Substitutions in a nanobody against a dinitrogenase iron-molybdenum cofactor biosynthesis domain

Target, a bacterial protein containing this domain: MKAAFAVHNGRLAPVFDTARKLCVVEAEGGRIISEKMYGLSEESPFRRAEQLAALHIDLLVCGAISRMLQNLIEAYGVKLKPFIAGELSEVIQAWLAGTLDHEHFMMPGCCGRRRRGRRDGTGRRRRRQGKIF

Starting nanobody: QVQLVESGGGLVQPGRSLRLSCAASGYTISGYIMAWYRQAPGKQRELVASINSGGSAKYADSVKGRFTISRDNGKNTVYLQMNSLKPEDTAVYYCNVVDIDYWGQGTQVTVSS

Predicted complex (target, then binder):
Amino acid sequence: MKAAFAVHNGRLAPVFDTARKLCVVEAEGGRIISEKMYGLSEESPFRRAEQLAALHIDLLVCGAISRMLQNLIEAYGVKLKPFIAGELSEVIQAWLAGTLDHEHFMMPGCCGRRRRGRRDGTGRRRRRQGKIF
Amino acid sequence: QVQLVESGGGLVQPGRSLRLSCAASGYTISGYIMAWYRQAPGKQRELVASINSGGSAKYADSVKGRFTISRDNGKNTVYLQMNSLKPEDTAVYYCNVVDIDYWGQGTQVTVSS
């Protein structure tokens, strides 16, 4: 399993679309086999998504991400875990332990299915009630 | 001292096959991800196929089912078997060591009736 983590100053980058560094971790049986840093392409969203495919990334863990870039990455068969925040080593350890869904790693105020849902009509949404991370 | 040399390009008719080779010297590729890219006249370079050290491959949608990337670590070489070639496959094909972003000089493939 190979996971990529967008990095800024030792933390998960708050926005993937402008992140400059990618930490790629390969693990088997919960043990890290390799950990490498790569520069992320700044040429275009298309090249950025292509780079993940060329590196054989299975999962991208990142902060905020545009819908366009998310769609491009998923078209290559790369899974996404967006809207994560935290110190890089903590995020990697949580990924290895299967605890990355914990509230501790959720971006504050992001993407709303956390606390109290607001409801806005019939059938519009919401998974917030009774769902805990 | 580190070199990637592509070979096997040429002029072929549509529907024919070619096999590209990328021989590395000056270092061992067995632990690296290897890729083929192509650049057609007036277009941006694009990923064609990528193969990891374990032999698992990924392909661009435009070549799936027609092209096969493979590696022979004993010969320090990566291959691209290109079947059912189309005029749209006309390009310079480049070998790339993905992990260190090192590139060969390219080999021309021309598919024309």

The site centred on a target helix bearing Glu50, Ala53, Ala54 and Leu55, and on His56 in the following loop. In the starting model, binder framework residue Leu47 lay against the helix, while Ile33 of CDR1 and Val98 of CDR3 met target Leu55. In CDR2, Ser50 hydrogen-bonded to target His56 and the Ala54 backbone, and Asn52 and Lys58 rested against His56. Binder Asp99 formed a salt bridge with target Lys36.

All structures and binding effects here were model predictions, and experiments might show otherwise. Residues were numbered sequentially along each chain, not by an antibody scheme. Each design was built on and compared with the baseline, the best sequence up to that point.

Design 1. K58R+D101Q on the target: probable improvement. Binder Lys58 had only rested against target His56. Arg58 kept that contact, packed against Ala53, hydrogen-bonded to the backbones of Ala53 and Ile57, and formed a salt bridge with target Asp58. Arginine's guanidinium group can donate hydrogen bonds in several directions, which plausibly suited the exposed backbone at the end of the helix. Binder Tyr37 also gained contact with target Glu50, and binder Arg45 made a backbone hydrogen bond with target Arg47 despite their like charges. Position 101 in CDR3 had no stable contact before or after, so Arg58 was the likelier contributor, though it was not isolated. Both substitutions entered the baseline.

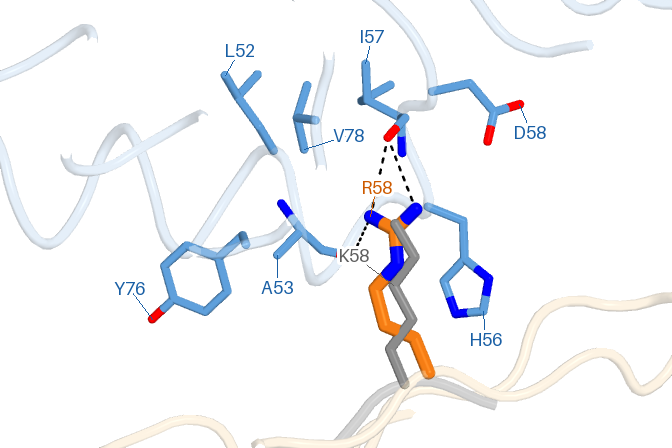
K58R beside target Ala53, His56, Ile57 and Asp58, with the old side chain gray, the new one orange and target residues blue. Only one of the repeated predictions is pictured each time, with dashes for its possible hydrogen bonds; the text follows the consensus of the predictions, so the two can differ.

Design 2. N52S+S56R, applied to this binder, yielded a predicted affinity about equal to the baseline's. In CDR2, Ser52 preserved the contact Asn52 had made with target His56 and added a backbone hydrogen bond. Binder Ser56 had only grazed His56, whereas Arg56 reached target Asp58 to form a salt bridge. Binder Arg58 lost its own bridge to that aspartate, so one ion pair may simply have replaced another. Neither substitution was kept.

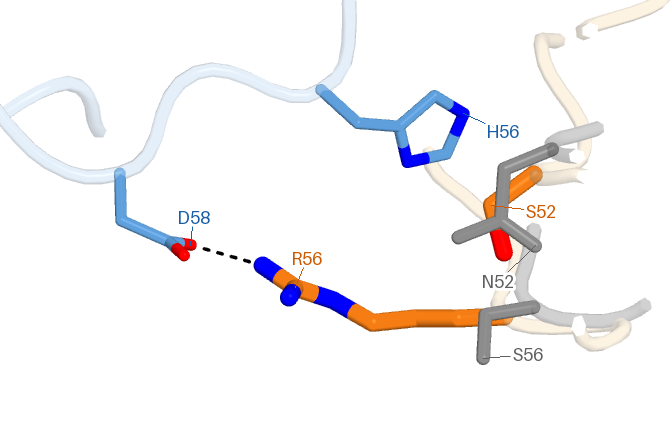
N52S and S56R with target His56 and Asp58.

Design 3. Applied to this binder, S50V+R58K+D99A was predicted to be severely detrimental to binding. The variant could not be placed reliably, leaving only the old contacts to interpret. Valine lacked the hydroxyl of binder Ser50, which had hydrogen-bonded to target His56 and the Ala54 backbone. Lysine reversed the earlier change at binder position 58, and alanine could not supply the hydrogen bond Asp99 made to target Tyr38 in the baseline. Three polar contact points were altered together, so their shares in the loss were unknown. The baseline stood.

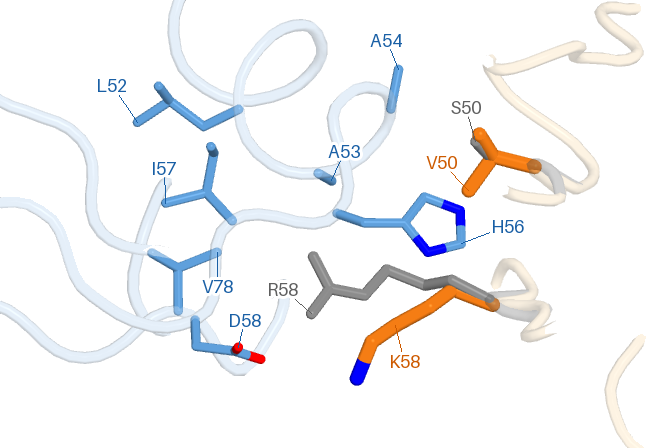
R58K and S50V, laid onto the earlier design's pose, near target Ala53, Ala54, His56, Ile57 and Asp58.

Design 4. The modelled interaction between the target and the G31T+S56R variant was essentially unaffected. Gly31 in CDR1 had brushed target Lys36, and Thr31 found no lasting partner. Binder Arg56 again paired with target Asp58, and again no overall gain followed. A salt bridge near solvent may repay little more than the cost of stripping water from its charges. Both substitutions were set aside.

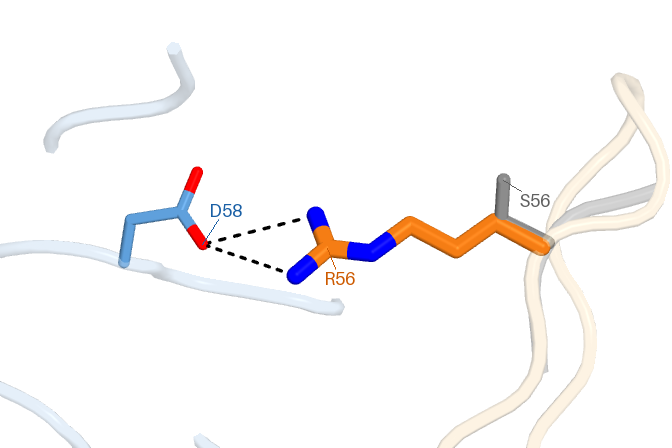
S56R and target Asp58.

Design 5. The interaction made by the N52D+S53D+S56R variant gained predicted strength over the baseline. Binder Asp52 lay against target His56 as the asparagine had, position 53 made no stable contact as either serine or aspartate, and Arg56 bridged to target Asp58. Since both earlier Arg56 designs had been neutral, the aspartates probably mattered, perhaps by balancing charge in CDR2. The contacts alone did not explain the gain. All three substitutions were carried forward.

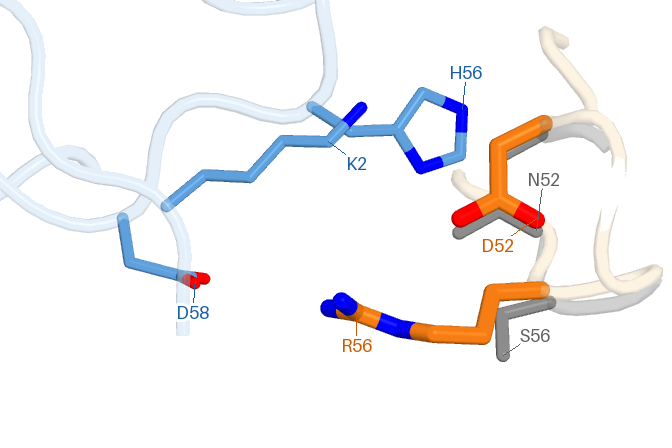
S56R and N52D alongside target Lys2, His56 and Asp58.

Design 6. M34I+A57T on the target: probable improvement. Binder position 34 in CDR1 stayed out of steady contact, and Thr57 in CDR2 skimmed target His56 just as alanine had. The changes appeared nearby: binder Ser50 packed against His56, while Asp52 gained a backbone hydrogen bond with His56 and a salt bridge with target Lys2. Isoleucine and threonine are both beta-branched and favor extended backbone, so either might have steadied the binding face indirectly. The pair joined the baseline.

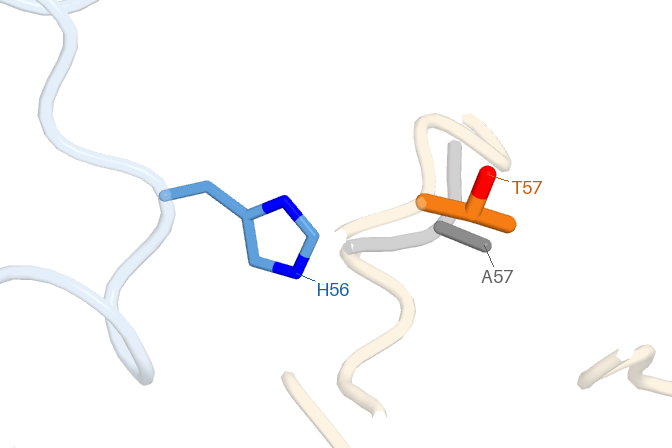
A57T next to target His56.

Design 7. D52S+V98M, applied to this binder, yielded a looser predicted binder. Ser52 retained the packing and backbone hydrogen bond with target His56 but gave up the salt bridge to Lys2. Met98 covered target Ala54 and Leu55, as valine had, while binder Leu47 lost contact with Ala53. The longer, more flexible methionine may have fitted the helix less neatly, although the missing ion pair could also have contributed. The baseline was retained.

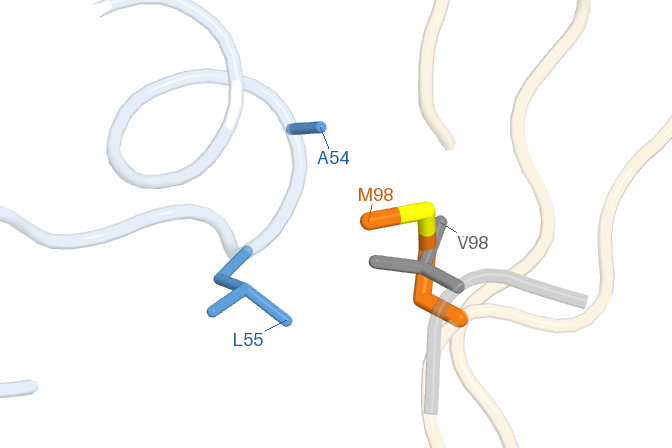
V98M against target Ala54 and Leu55.

Design 8. Applied to this binder, Y32S+V98M was predicted to be strongly detrimental to binding. No dependable arrangement of the complex emerged. Binder Tyr32 had made no stable target contact, so any cost of removing its ring was presumably indirect, perhaps through the shape of CDR1. Methionine again replaced the compact valine on target Ala54 and Leu55. The old contacts did not account for so large a drop, and the variant was discarded.

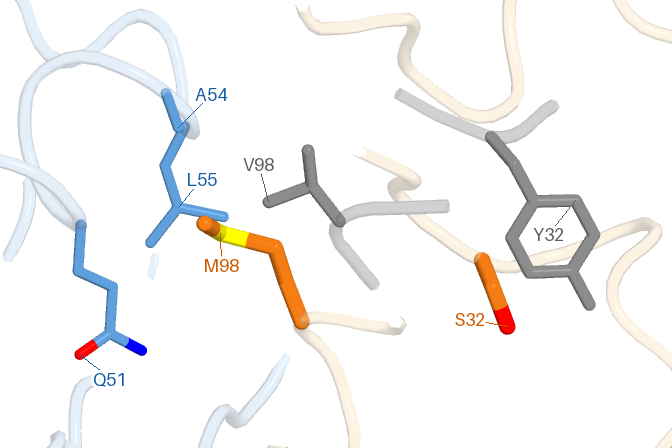
V98M and Y32S, shown with target Gln51, Ala54 and Leu55.

Design 9. The predicted interaction between the target and the G31T+V98M variant suffered. Binder Thr31 made a backbone hydrogen bond with target Lys36, which glycine had only brushed, and Met98 still lay on Ala54 and Leu55. G31T had been part of a neutral design, and the salt-bridging Asp52 was left unchanged here, so suspicion fell on methionine. Touching the same residues evidently did not guarantee an equally good fit. Neither substitution was adopted.

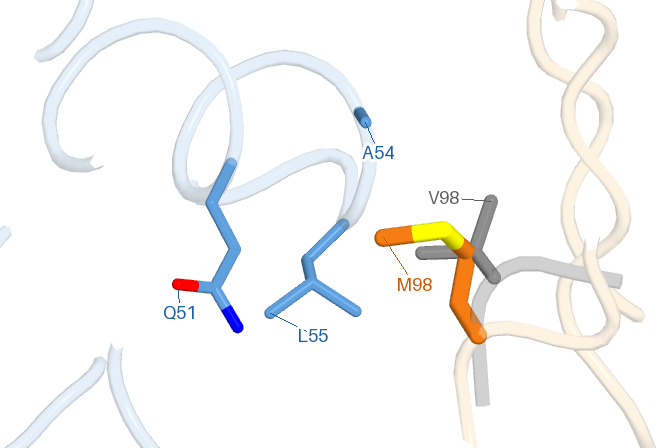
V98M facing target Gln51, Ala54 and Leu55.

Design 10. The interaction made by the I33T+D52S+V98M variant lost predicted strength against the baseline. Binder Ile33 had packed on target Leu55, but the smaller, polar threonine only grazed Ala54 and His56. Ser52 lacked the Lys2 salt bridge, and Met98 kept valine's partners. Binder Tyr37 and Leu47 lost contact with target Glu50 and Ala53, respectively, and Ser50 lost a backbone hydrogen bond with His56. New contacts from binder Arg56 to His56 and from Arg58 to the target Tyr76 backbone did not compensate. The pattern suggested a shift away from the helix, and the baseline was unchanged.

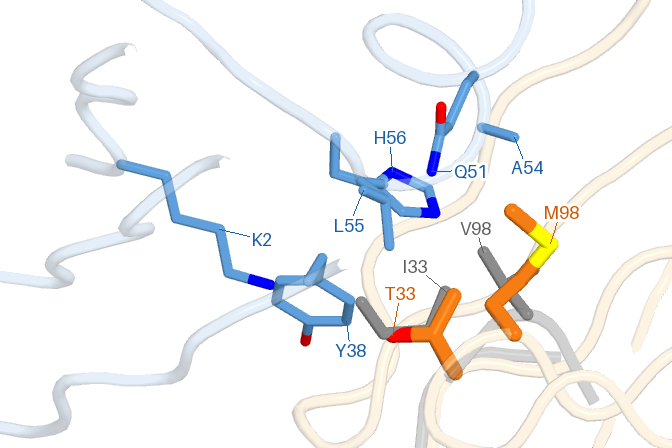
V98M and I33T around target Ala54, Leu55 and His56.

Design 11. D52I+R56S+R58K on the target: probable severe impairment. The model settled on no trustworthy binding mode. Isoleucine removed the charge that paired with target Lys2, serine removed the bridge to target Asp58, and lysine replaced the arginine that had hydrogen-bonded to the Ala53 and Ile57 backbones. Binder Ser56 and Lys58 had both been present at the start, which pointed to Ile52 or to the combination. None was kept.

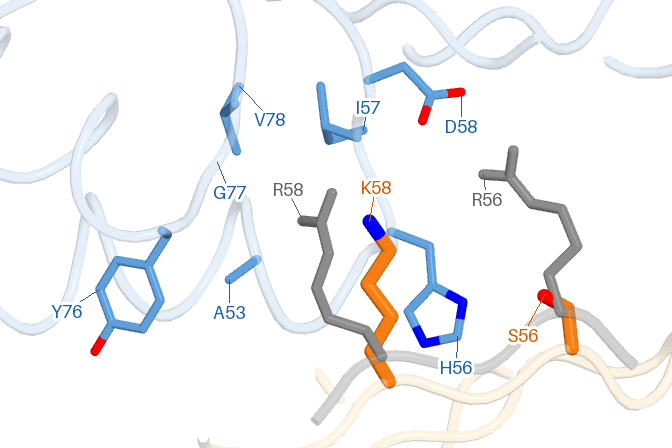
R58K and R56S near target Ala53, His56, Ile57 and Asp58.

Design 12. D52N+D53Y+V98H, applied to this binder, yielded a far looser predicted binder, whose position on the target was uncertain. Asn52 gave up the Lys2 salt bridge but had been tolerated in earlier baselines. Tyr53 removed a like-charge approach to target Glu26 while adding considerable bulk. His98 put a polar ring where valine had met nonpolar Ala54 and Leu55, a plausible mismatch that was not tested alone. The variant was dropped.

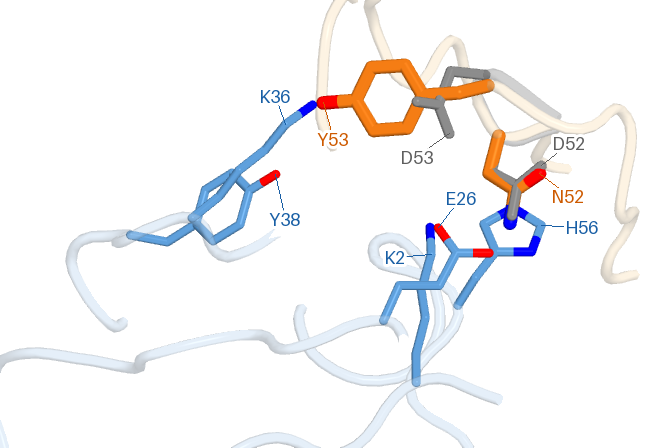
D53Y and D52N, laid onto the earlier design's pose, with target Lys2, Glu26 and His56.

Design 13. Applied to this binder, I33T+V98M was predicted to be highly detrimental to binding. Thr33 gave up target Leu55 for glancing contacts with Lys2, Ala54 and His56, while Met98 stayed on Ala54 and Leu55. Binder Tyr37, Leu47 and Ser50 lost packing against Glu50, Ala53 and His56, respectively, although Arg58 reached the target Tyr76 backbone. Altering both partners of Leu55 probably unsettled the helix contact. Design 10, differing only in having Ser52, had lost less, so Asp52 was not an advantage in every setting. The baseline stayed in place.

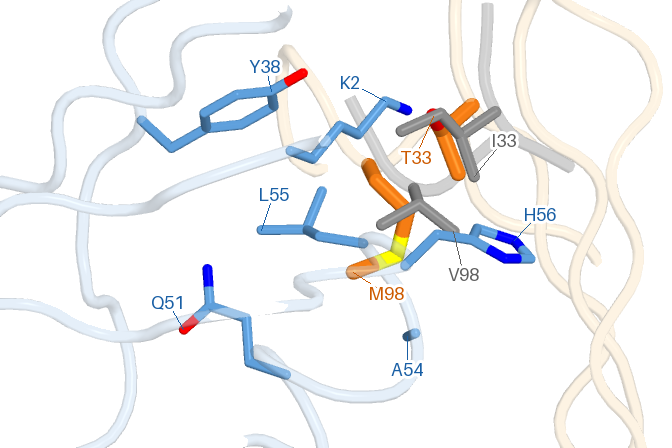
V98M and I33T with target Lys2, Ala54, Leu55 and His56.

Design 14. The modelled interaction between the target and the G31Y+D52V+R56F variant suffered greatly, and no convincing complex was obtained. Binder Val52 and Phe56 could not reproduce the salt bridges to target Lys2 and Asp58, and Tyr31 placed a large ring where glycine had skirted Lys36. Nonpolar side chains probably suited this charged edge poorly, though crowding in CDR1 was also possible. Nothing was carried forward.

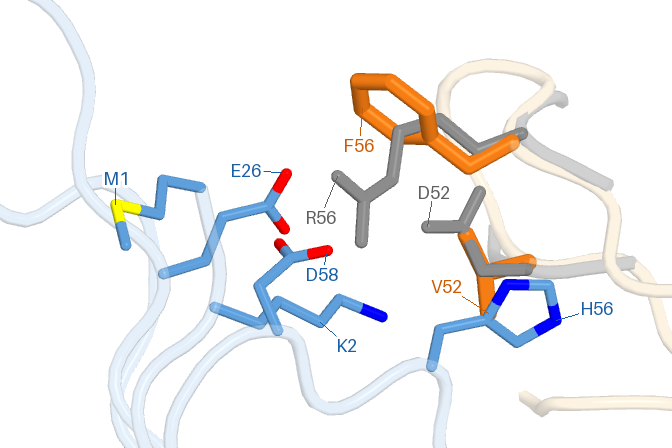
R56F and D52V, laid onto the earlier design's pose, near target Lys2, His56 and Asp58.

Design 15. The interaction made by the D52T+R56S+D99E variant lost much predicted strength against the baseline. Its placement was unreliable. Binder Thr52 and Ser56 were polar but uncharged, so the ion pairs with target Lys2 and Asp58 were again unavailable. Glu99 preserved charge but lengthened a side chain that had packed against and hydrogen-bonded to target Tyr38. Either lost charge pairing or altered reach could have mattered. The baseline was kept.

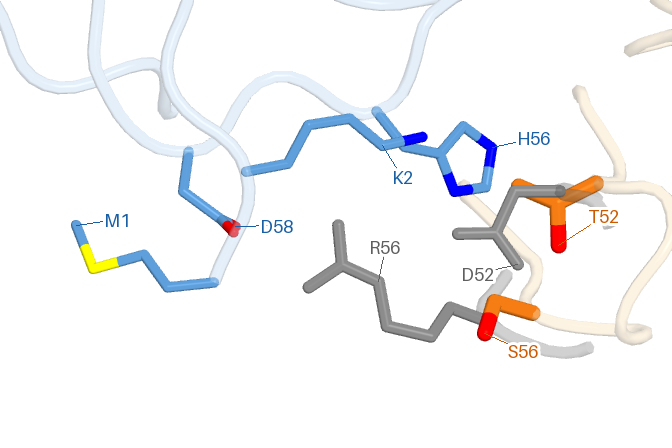
D52T and R56S beside target Lys2, His56 and Asp58.

Design 16. I33E+I51M+D99N on the target: probable large impairment. The model could not position this variant with confidence. Glu33 introduced a charge where isoleucine had packed on target Leu55, likely an expensive place to bury one. Binder Ile51 in CDR2 had bonded to target His56 through the backbone, so methionine may have acted by altering local shape. Asn99 neutralized the partner of target Tyr38. The effects could not be separated, and none of the substitutions was retained.

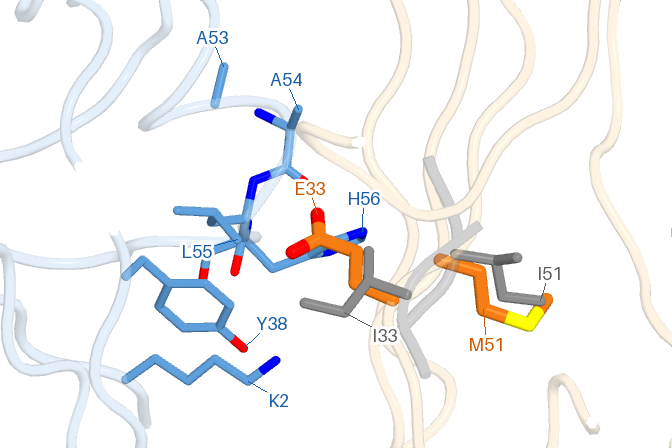
I33E and I51M, laid onto the earlier design's pose, near target Ala54, Leu55 and His56.

The best overall was design 6, carrying M34I+N52D+S53D+S56R+A57T+K58R+D101Q. It was predicted to bind far better than the starting nanobody, with moderate confidence in the modelled interface.

Final sequence: QVQLVESGGGLVQPGRSLRLSCAASGYTISGYIIAWYRQAPGKQRELVASIDDGGRTRYADSVKGRFTISRDNGKNTVYLQMNSLKPEDTAVYYCNVVDIQYWGQGTQVTVSS

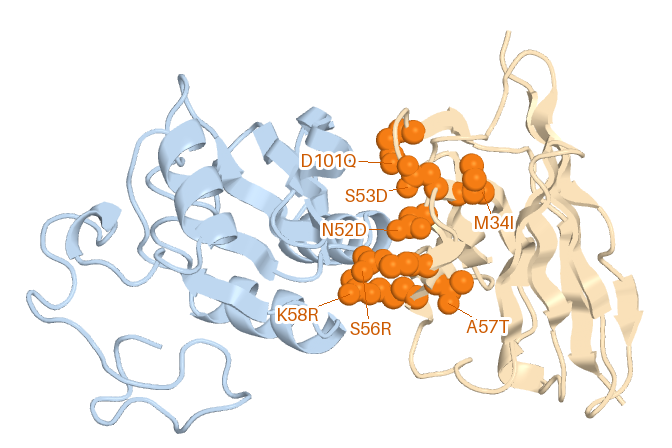
The whole final complex, with the target pale blue, the binder pale orange and side chains that differ from the start as orange spheres.

Taken together, the predictions favored nonpolar packing on the target helix and polar contacts along the adjoining loop. On the helix, they favored branched aliphatic side chains at binder positions 33 and 98 against target Ala54 and Leu55, with binder Tyr37 and Leu47 covering Glu50 and Ala53. Around target His56, they favored small, hydrogen-bonding Ser50, along with Arg58 reaching the Ala53 and Ile57 backbones. The best design paired binder Asp52 with target Lys2, Arg56 with target Asp58, and Asp99 with target Tyr38, with possible indirect support from Ile34 and Thr57. Since substitutions always came in groups, these individual preferences remained inferences. The predictions argued against methionine or histidine at binder position 98, polar or charged residues at 33, beta-branched residues at 52, and removing several CDR2 polar contacts at once.